Tuning a minibinder against a DUF1573 domain-containing protein

Our target, from Bacteroidales, has this sequence, which may be one domain of the protein: MPMQAARKLTKISFDKLTYDFGTIYEKDGNATCTFRFVNEGKTPLVILRAQASCGCTVPSYPEYPIAPGDTAEMKVEYRTRHRPGEFSKYIFVYSNTKPDRTTLQIKGVVIPDNGGNSTKPSTRNYRSGELRTRTVSE

Our starting design is an 88-residue minibinder: DARRFVRRFERRYRRAGYSTRAYERLFEEARRAGPAAYELLLIIQRVFAVDVPRRGFRRFRRSLLEEVRDPEVRRLAREILDELERLR

The two are predicted to dock like this:
């Protein structure tokens, strides 16, 4: 019984497993990168889902199968708003392959939007009796 | 004519194994036909690509059918899933 399922499995290979954004700026908006992958097996490759460790990290990928020998891209967007500092996030990619899960990583450092003392039109007042943390005050 | 449409997509899906562009066109065609048609194509893909095990297939079948809103597409999906369950 399990042996029949294994015959429909293929092989996925990514050009990289980690993408380092380096230094990025909150004021520049969301950051994006691309993980290119190839179907190295003999049956069509399907990305069944991609699950990020954080809602701040949004993967997108082809929902259609990738034929043997062909390549495709998984695009990953990192939402930088209100997330200053160093980050490391994981994307778990599930596919009809052995192993069935590939772990990708994005990382970098977000520089907060505080250079122009920017304010929002509808700023909330967080100046209660407690001091803001050093990270929030930036 | 959804039955003919569903049968066409399943056959083309099985025969597109050497062409990513053929798969992409098939999915684009299903999307233009409507969300129910696209949903059925994803069901077909899941069954063929993942080879859902015999144990749990009935629950898998029930869950998929409950999510299909188009009654004609649901009937066709049921027929496809019944055949696949029989072969397992």
């Amino acid at each position: 019984m399990p042996m029949q399922a294994a015959r429909k499995l293929t092989k996925i290979s990514f050009d990289k497993l980690t993408y380092d954004f380096g230094t990025i700026y909150e004021k520049d908006g969301n950051a994006t990168c691309t993980f290119r992958f190839v179907n190295e097996g003999k049956t069509p490759l399907v990305i069944l889902r991609a699950q990020a460790s954080c809602g701040c990290t949004v993967p997108s990928y082809p929902e259609y199968p990738i034929a043997p020998g062909d390549t495709a891209e998984m695009k990953v967007e990192y939402r930088t708003r209100h997330r200053p500092g160093e980050f490391s996030k994981y994307i778990f990619v599930y596919s009809n392959t052995k192993p069935d899960r590939t772990t990708l990583q994005i990382k970098g450092v977000v520089i907060p939007d505080n250079g122009g003392n920017s304010t929002k039109p509808s700023t909330r007042n967080y100046r209660s009796g407690e001091l803001r943390t050093r990270t929030v005050s930036e | 004519d959804a039955r003919r449409f569903v049968r066409r997509f399943e056959r083309r899906y099985r025969r597109a194994g050497y062409s990513t562009r053929a798969y992409e066109r098939l999915f684009e065609e299903a999307r233009r036909a409507g969300p129910a048609a696209y949903e059925l194509l994803l069901i077909i893909q899941r069954v063929f690509a993942v080879d859902v095990p015999r144990r749990g297939f009935r629950r898998f079948r029930r869950s998929l059918l409950e999510e299909v809103r188009d009654p004609e597409v649901r009937r066709l999906a049921r027929e496809i899933l019944d055949e696949l369950e029989r072969l397992r």

The site is mostly loops, centred on target P44, V46 and the stretch from E63 to A67. From the binder's second helix, Y23 and F27 cover target P65, while T20 hydrogen-bonds to target D70 and the A67 backbone. From the third helix, Y38 and Q45 hydrogen-bond to target E63, the latter through the backbone.

Every structure and outcome here is computed, with no binding experiment behind it. All mutations are in the binder, and each variant is built on and compared with the best design so far, the reference.

1. We begin with Y to H at position 13 and E to R at position 24, a variant that shows better predicted binding. The smaller loop residue H13 trades target P65 for P44, and binder F9 now reaches P65. R24 lies against target Y64 as glutamate did, but its positive charge may better suit the neighbouring E63. Either mutation could be responsible, and both enter the reference.

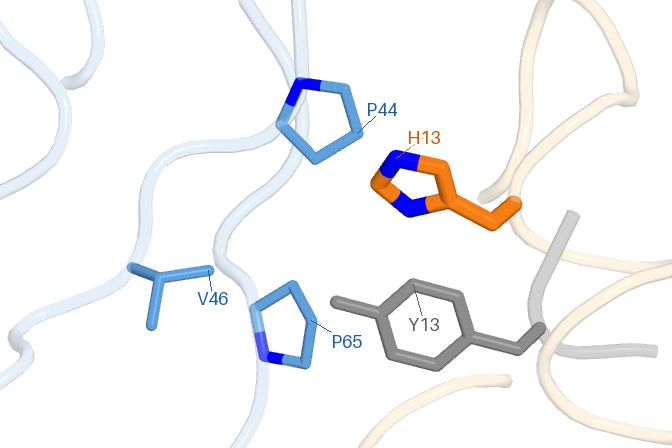
Y to H at position 13 near target P44, V46 and P65, with the old side chain gray, the new one orange and the target blue. These views use one predicted model apiece and draw its polar contacts as dashes; the text goes by what most predictions agree on, which may be fewer bonds.

2. Given Y to L at position 18 and Q to D at position 45, predicted binding drops sharply. Position 18 only grazes target A67 either way. D45 loses target V46 and the hydrogen bond to the E63 backbone, plausibly because aspartate is short and cannot donate one. The binder repositions, and its F9 leaves P65.

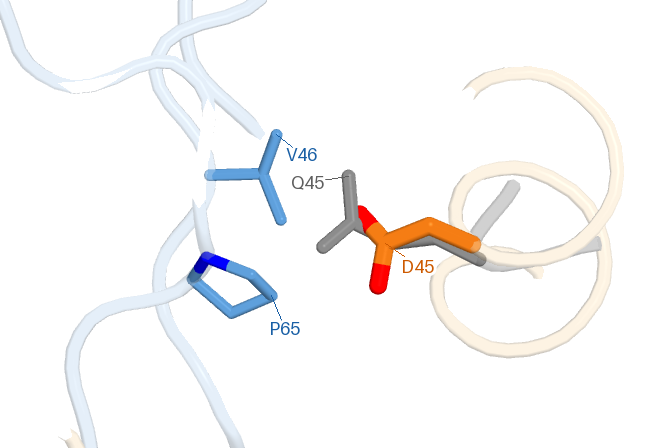
Q to D at position 45 near target V46 and P65, with the old binder laid onto the new pose.

3. With R to D at position 14 and Q to K at position 45 installed, we expect a superior binder. R14 had no lasting partner, whereas D14 nestles against target T43 and P44. K45 keeps glutamine's contacts, including the backbone hydrogen bond, and its charge may complement target E63. The binder resettles, with T20 now also resting against target D70. We carry both mutations forward, unable to divide the credit.

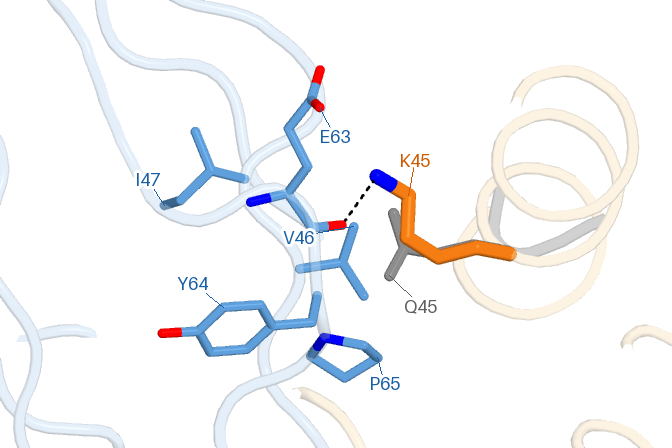
Q to K at position 45 among target V46, I47, E63, Y64 and P65.

4. Upon mutating Y to E at position 38 and D to F at position 51, the complex is predicted to form far less readily. A hydrogen bond to target E63 gives way to two nearby negative charges, which likely repel. F51 meets target P2 instead of K8, while binder D14 loses P44 and K45 loses P65. The reference stands.

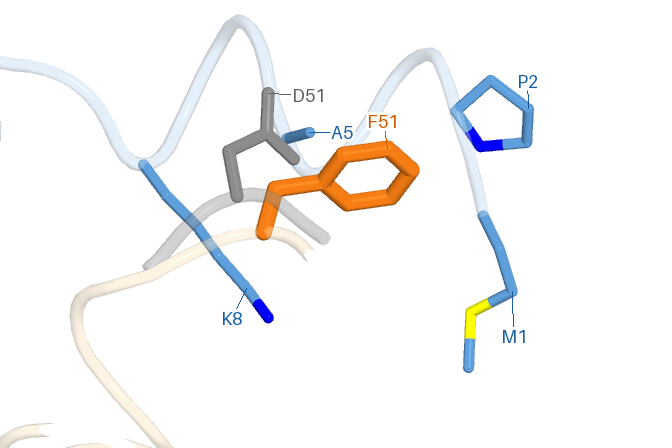
D to F at position 51 near target M1, P2, A5 and K8.

5. The variant with Y to F at position 23 and R to K at position 24 shows poorer predicted binding. These conservative mutations keep their partners, target P44 and P65 for F23 and Y64 for K24. Yet the binder moves and its D14 leaves P44, so the hydroxyl or the guanidinium may help seat it.

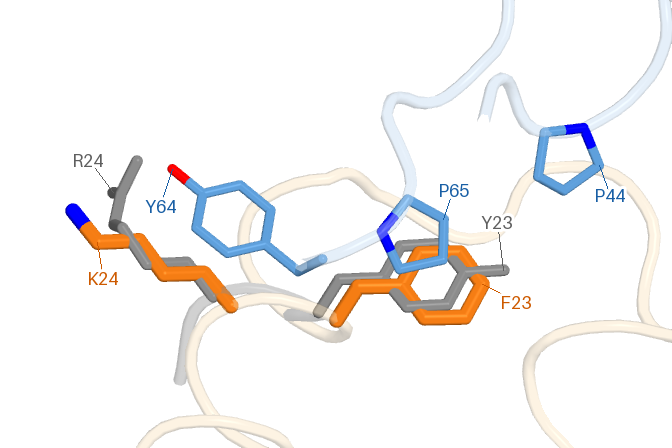
Y to F at position 23 and R to K at position 24 beside target P44, Y64 and P65.

6. Predicted binding, given H to M at position 13 and F to I at position 27, falls steeply. No reliable placement emerges, so we have only the old contacts to reason from. H13 met target P44, and F27 spanned E63, Y64 and P65, a surface that branched isoleucine may cover less well than a flat ring.

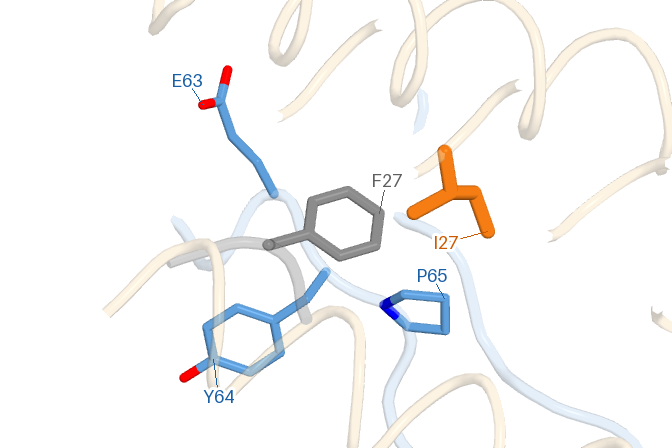
F to I at position 27 near target E63, Y64 and P65, with the variant laid onto the earlier design's pose.

7. With D to E at position 14 and A to F at position 49, the model gives a much inferior binder. E14 leaves target T43 and P44 and just brushes M1. F49 adds target A6 and P44 to alanine's V46 and N96, but its bulk may displace the binder: K45 gains a hydrogen bond to the target I47 backbone while losing P65, and T20 no longer rests against D70.

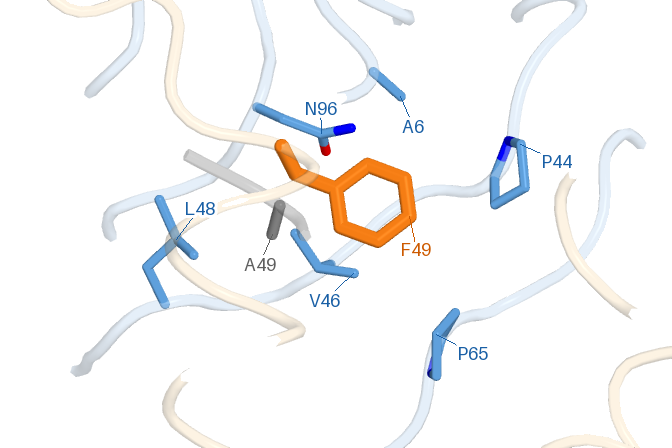
A to F at position 49 among target A6, P44, V46, L48, P65 and N96.

8. Upon mutating R to S at position 31 and L to R at position 42, the modelled complex forms much less readily. Its arrangement is uncertain. In the reference, R31 makes a salt bridge with target E63 and L42 leans on the same residue. Serine cannot make that bridge, and the new arginine apparently does not compensate.

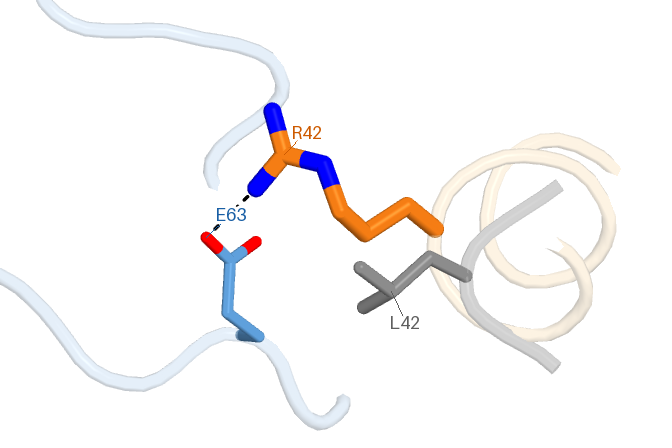
L to R at position 42 beside target E63.

9. The variant with Y to F at position 23 and F to Q at position 27 shows far poorer predicted binding. The model cannot dock it convincingly. F23 stayed docked in variant 5, so suspicion falls on Q27, which replaces the ring over target E63, Y64 and P65 with a flexible polar chain.

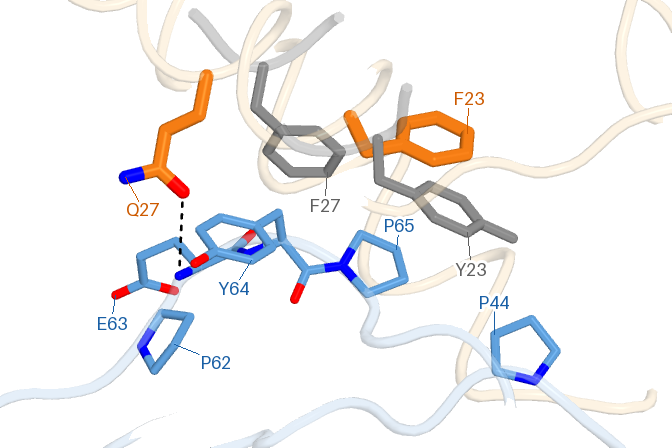
F to Q at position 27 and Y to F at position 23 near target P44 and P62 through P65.

10. Given S to F at position 19 and L to Y at position 42, computed binding plunges. Again there is no dependable structure. S19 was only marginally in contact with target A67, and L42 lay against E63; a large ring might crowd either spot.

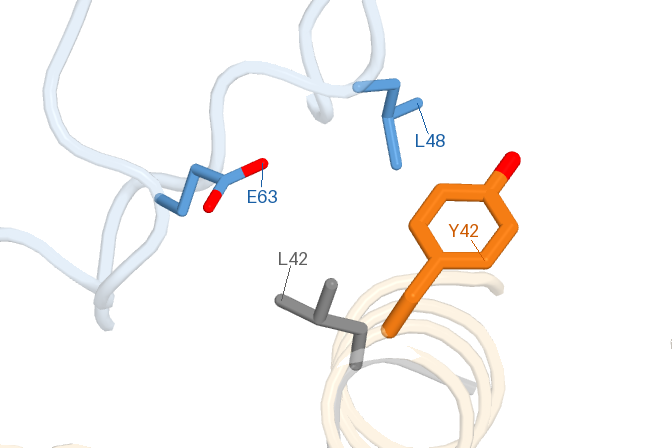
L to Y at position 42 near target L48 and E63, with the variant laid onto the earlier design's pose.

11. With Y to M at position 38 and L to K at position 42 installed, we predict a much weaker binder. Both positions largely let go of target E63: M38 lacks the hydrogen-bonding hydroxyl, and K42 finds no stable partner despite its charge. The binder slides, bringing D51 to target A6 but taking D14 off P44 and K45 off P65.

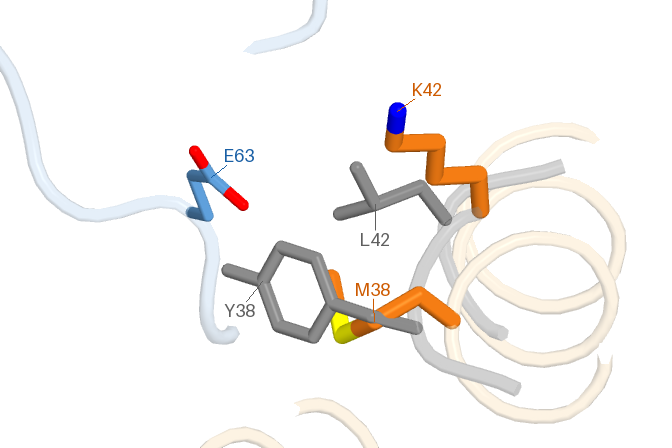
Y to M at position 38 and L to K at position 42 beside target E63.

12. Upon mutating Y to F at position 23 and V to I at position 50, the complex is expected to form less readily. I50 makes firmer contact with target L48, and F23 retains P44 and P65. But binder D14 loses P44, as in variant 5, hinting that the Y23 hydroxyl matters, although we never remove it alone.

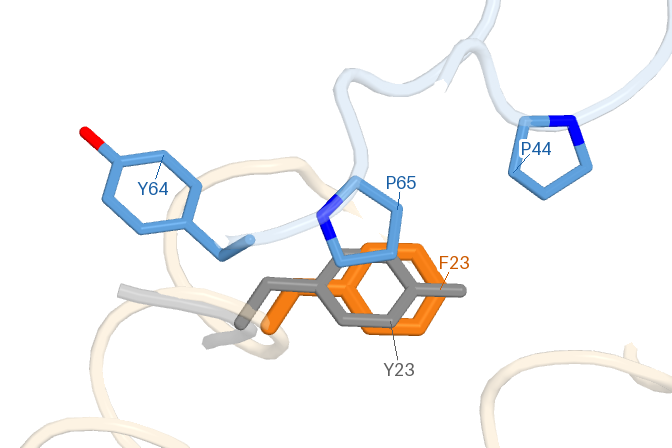
Y to F at position 23 beside target P44, Y64 and P65.

13. The variant with D to E at position 14 and V to I at position 47 shows weaker computed binding. I47 gives up only a faint touch on target K8. E14 loses target T43 and P44, as in variant 7, suggesting that one extra methylene spoils the fit even with the charge preserved.

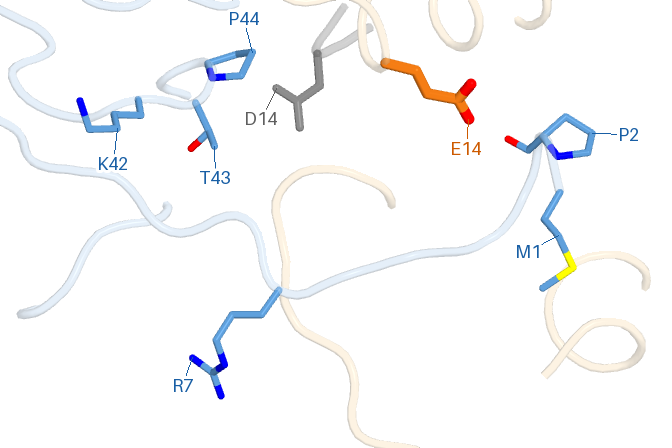
D to E at position 14 near target M1, P2, R7, K42, T43 and P44.

14. Modelled binding, given R to L at position 24 and A to H at position 49, drops a long way. L24 still meets target Y64, and H49 still meets V46 and N96. However, the binder moves much as in variant 7, with K45 bonding to the target I47 backbone and contacts with P44, P65 and D70 thinning. Position 49 seems to have little room for a ring.

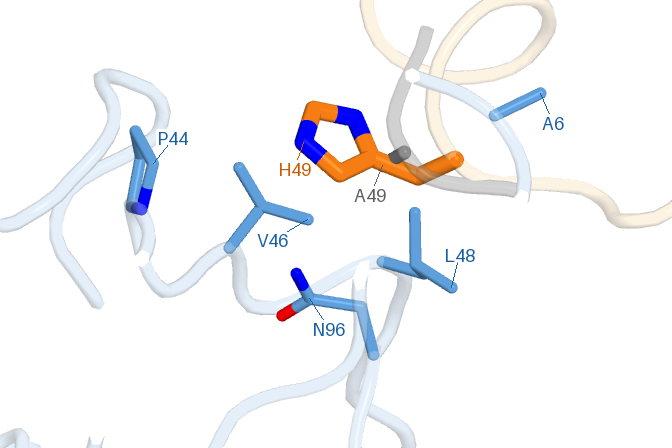
A to H at position 49 among target A6, P44, V46, L48 and N96.

15. With R to L at position 46 and F to E at position 48, we expect a greatly inferior binder. Before and after, these positions merely skim target L48 and K8, respectively, so their contacts explain little. The binder shifts and D14 leaves target P44; perhaps F48 supports the binder's own fold.

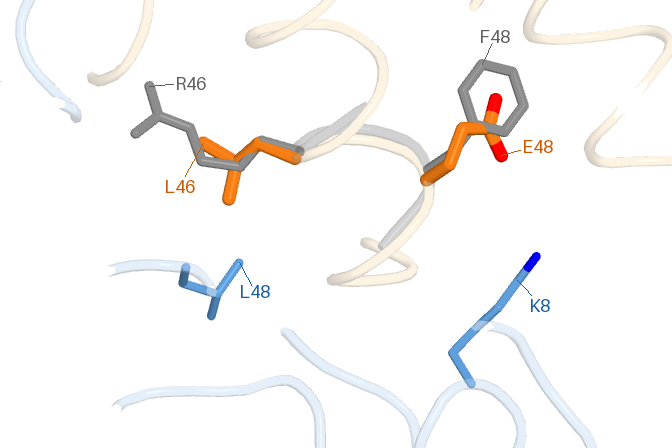
F to E at position 48 and R to L at position 46 near target K8 and L48, with the old binder laid onto the new pose.

16. Upon mutating D to A at position 14 and F to P at position 48, the predicted complex forms less readily. A14 loses target T43 and P44, and proline may distort the third helix. In the altered arrangement binder Y18 reaches target P44 and P68, but K45 leaves P65, A49 leaves V46 and T20 loosens against D70.

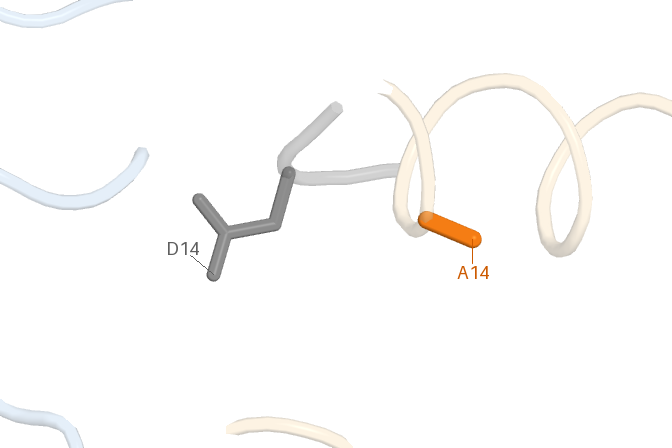
D to A at position 14, with the old binder laid onto the new pose and no target residue close enough to draw.

17. The variant with R to W at position 24 and R to E at position 88 shows much poorer predicted binding. Position 88 has no consistent target partner either way. W24 keeps target Y64, but its bulk may nudge the binder, whose R31 loses the salt bridge to E63 as D14 leaves P44.

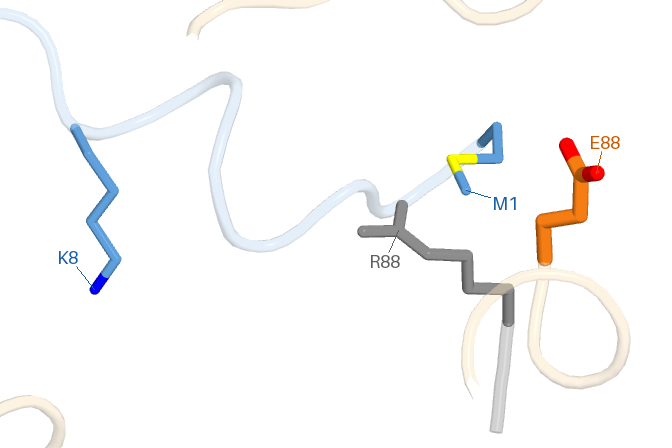
R to E at position 88, shown with target M1 and K8.

18. Given Y to D at position 23 and D to G at position 51, predicted binding declines. The short D23 keeps target P65 but loses P44, and G51 only brushes Q4 and K8. The binder readjusts, with H13 reaching target P65 and Y18 reaching P44 and A67, which apparently does not offset the losses, including D14's contact with P44.

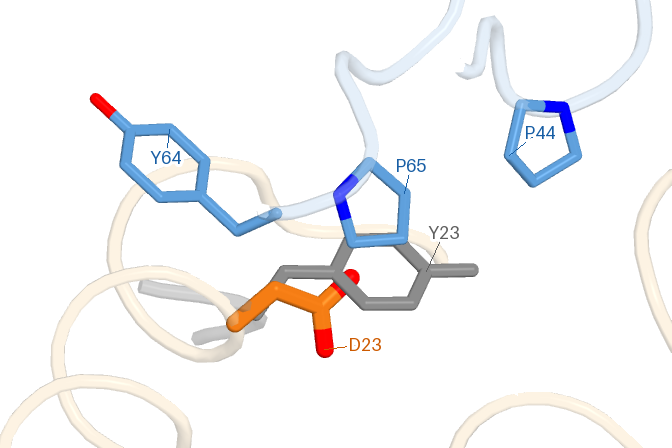
Y to D at position 23 beside target P44, Y64 and P65.

The best design is therefore variant 3, carrying H13, D14, R24 and K45. It has a confidently modelled interface and is predicted to bind far better than the start: DARRFVRRFERRHDRAGYSTRAYRRLFEEARRAGPAAYELLLIIKRVFAVDVPRRGFRRFRRSLLEEVRDPEVRRLAREILDELERLR

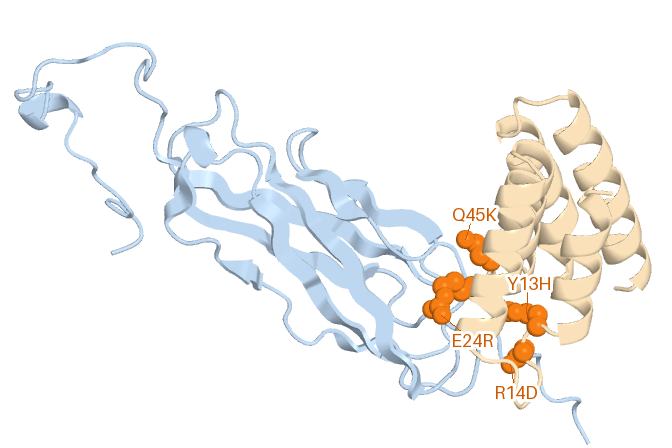
The final complex, with the target pale blue, the binder pale orange and the side chains that differ from the start as orange spheres.

So what does this target want? Bearing in mind that mutations came in pairs, the predictions favor aromatic cover for its two prolines, P44 and P65, from binder H13, Y23 and F27, with the short D14 against target T43 and P44. Around target E63 they favor hydrogen-bond donors and positive charge, namely binder R31, Y38 and K45, with leucine kept at position 42. Binder R24 lies along target Y64, T20 secures A67 and D70, D51 meets K8, and a small A49 fits against V46 and N96.

They disfavor acids at binder positions 38 and 45, rings at 49, loss of the ring at 27 or the tyrosine at 23, and a longer or shorter side chain at 14. Extra contacts appear to be worth little if they unseat the binder from target P44, P65 and E63.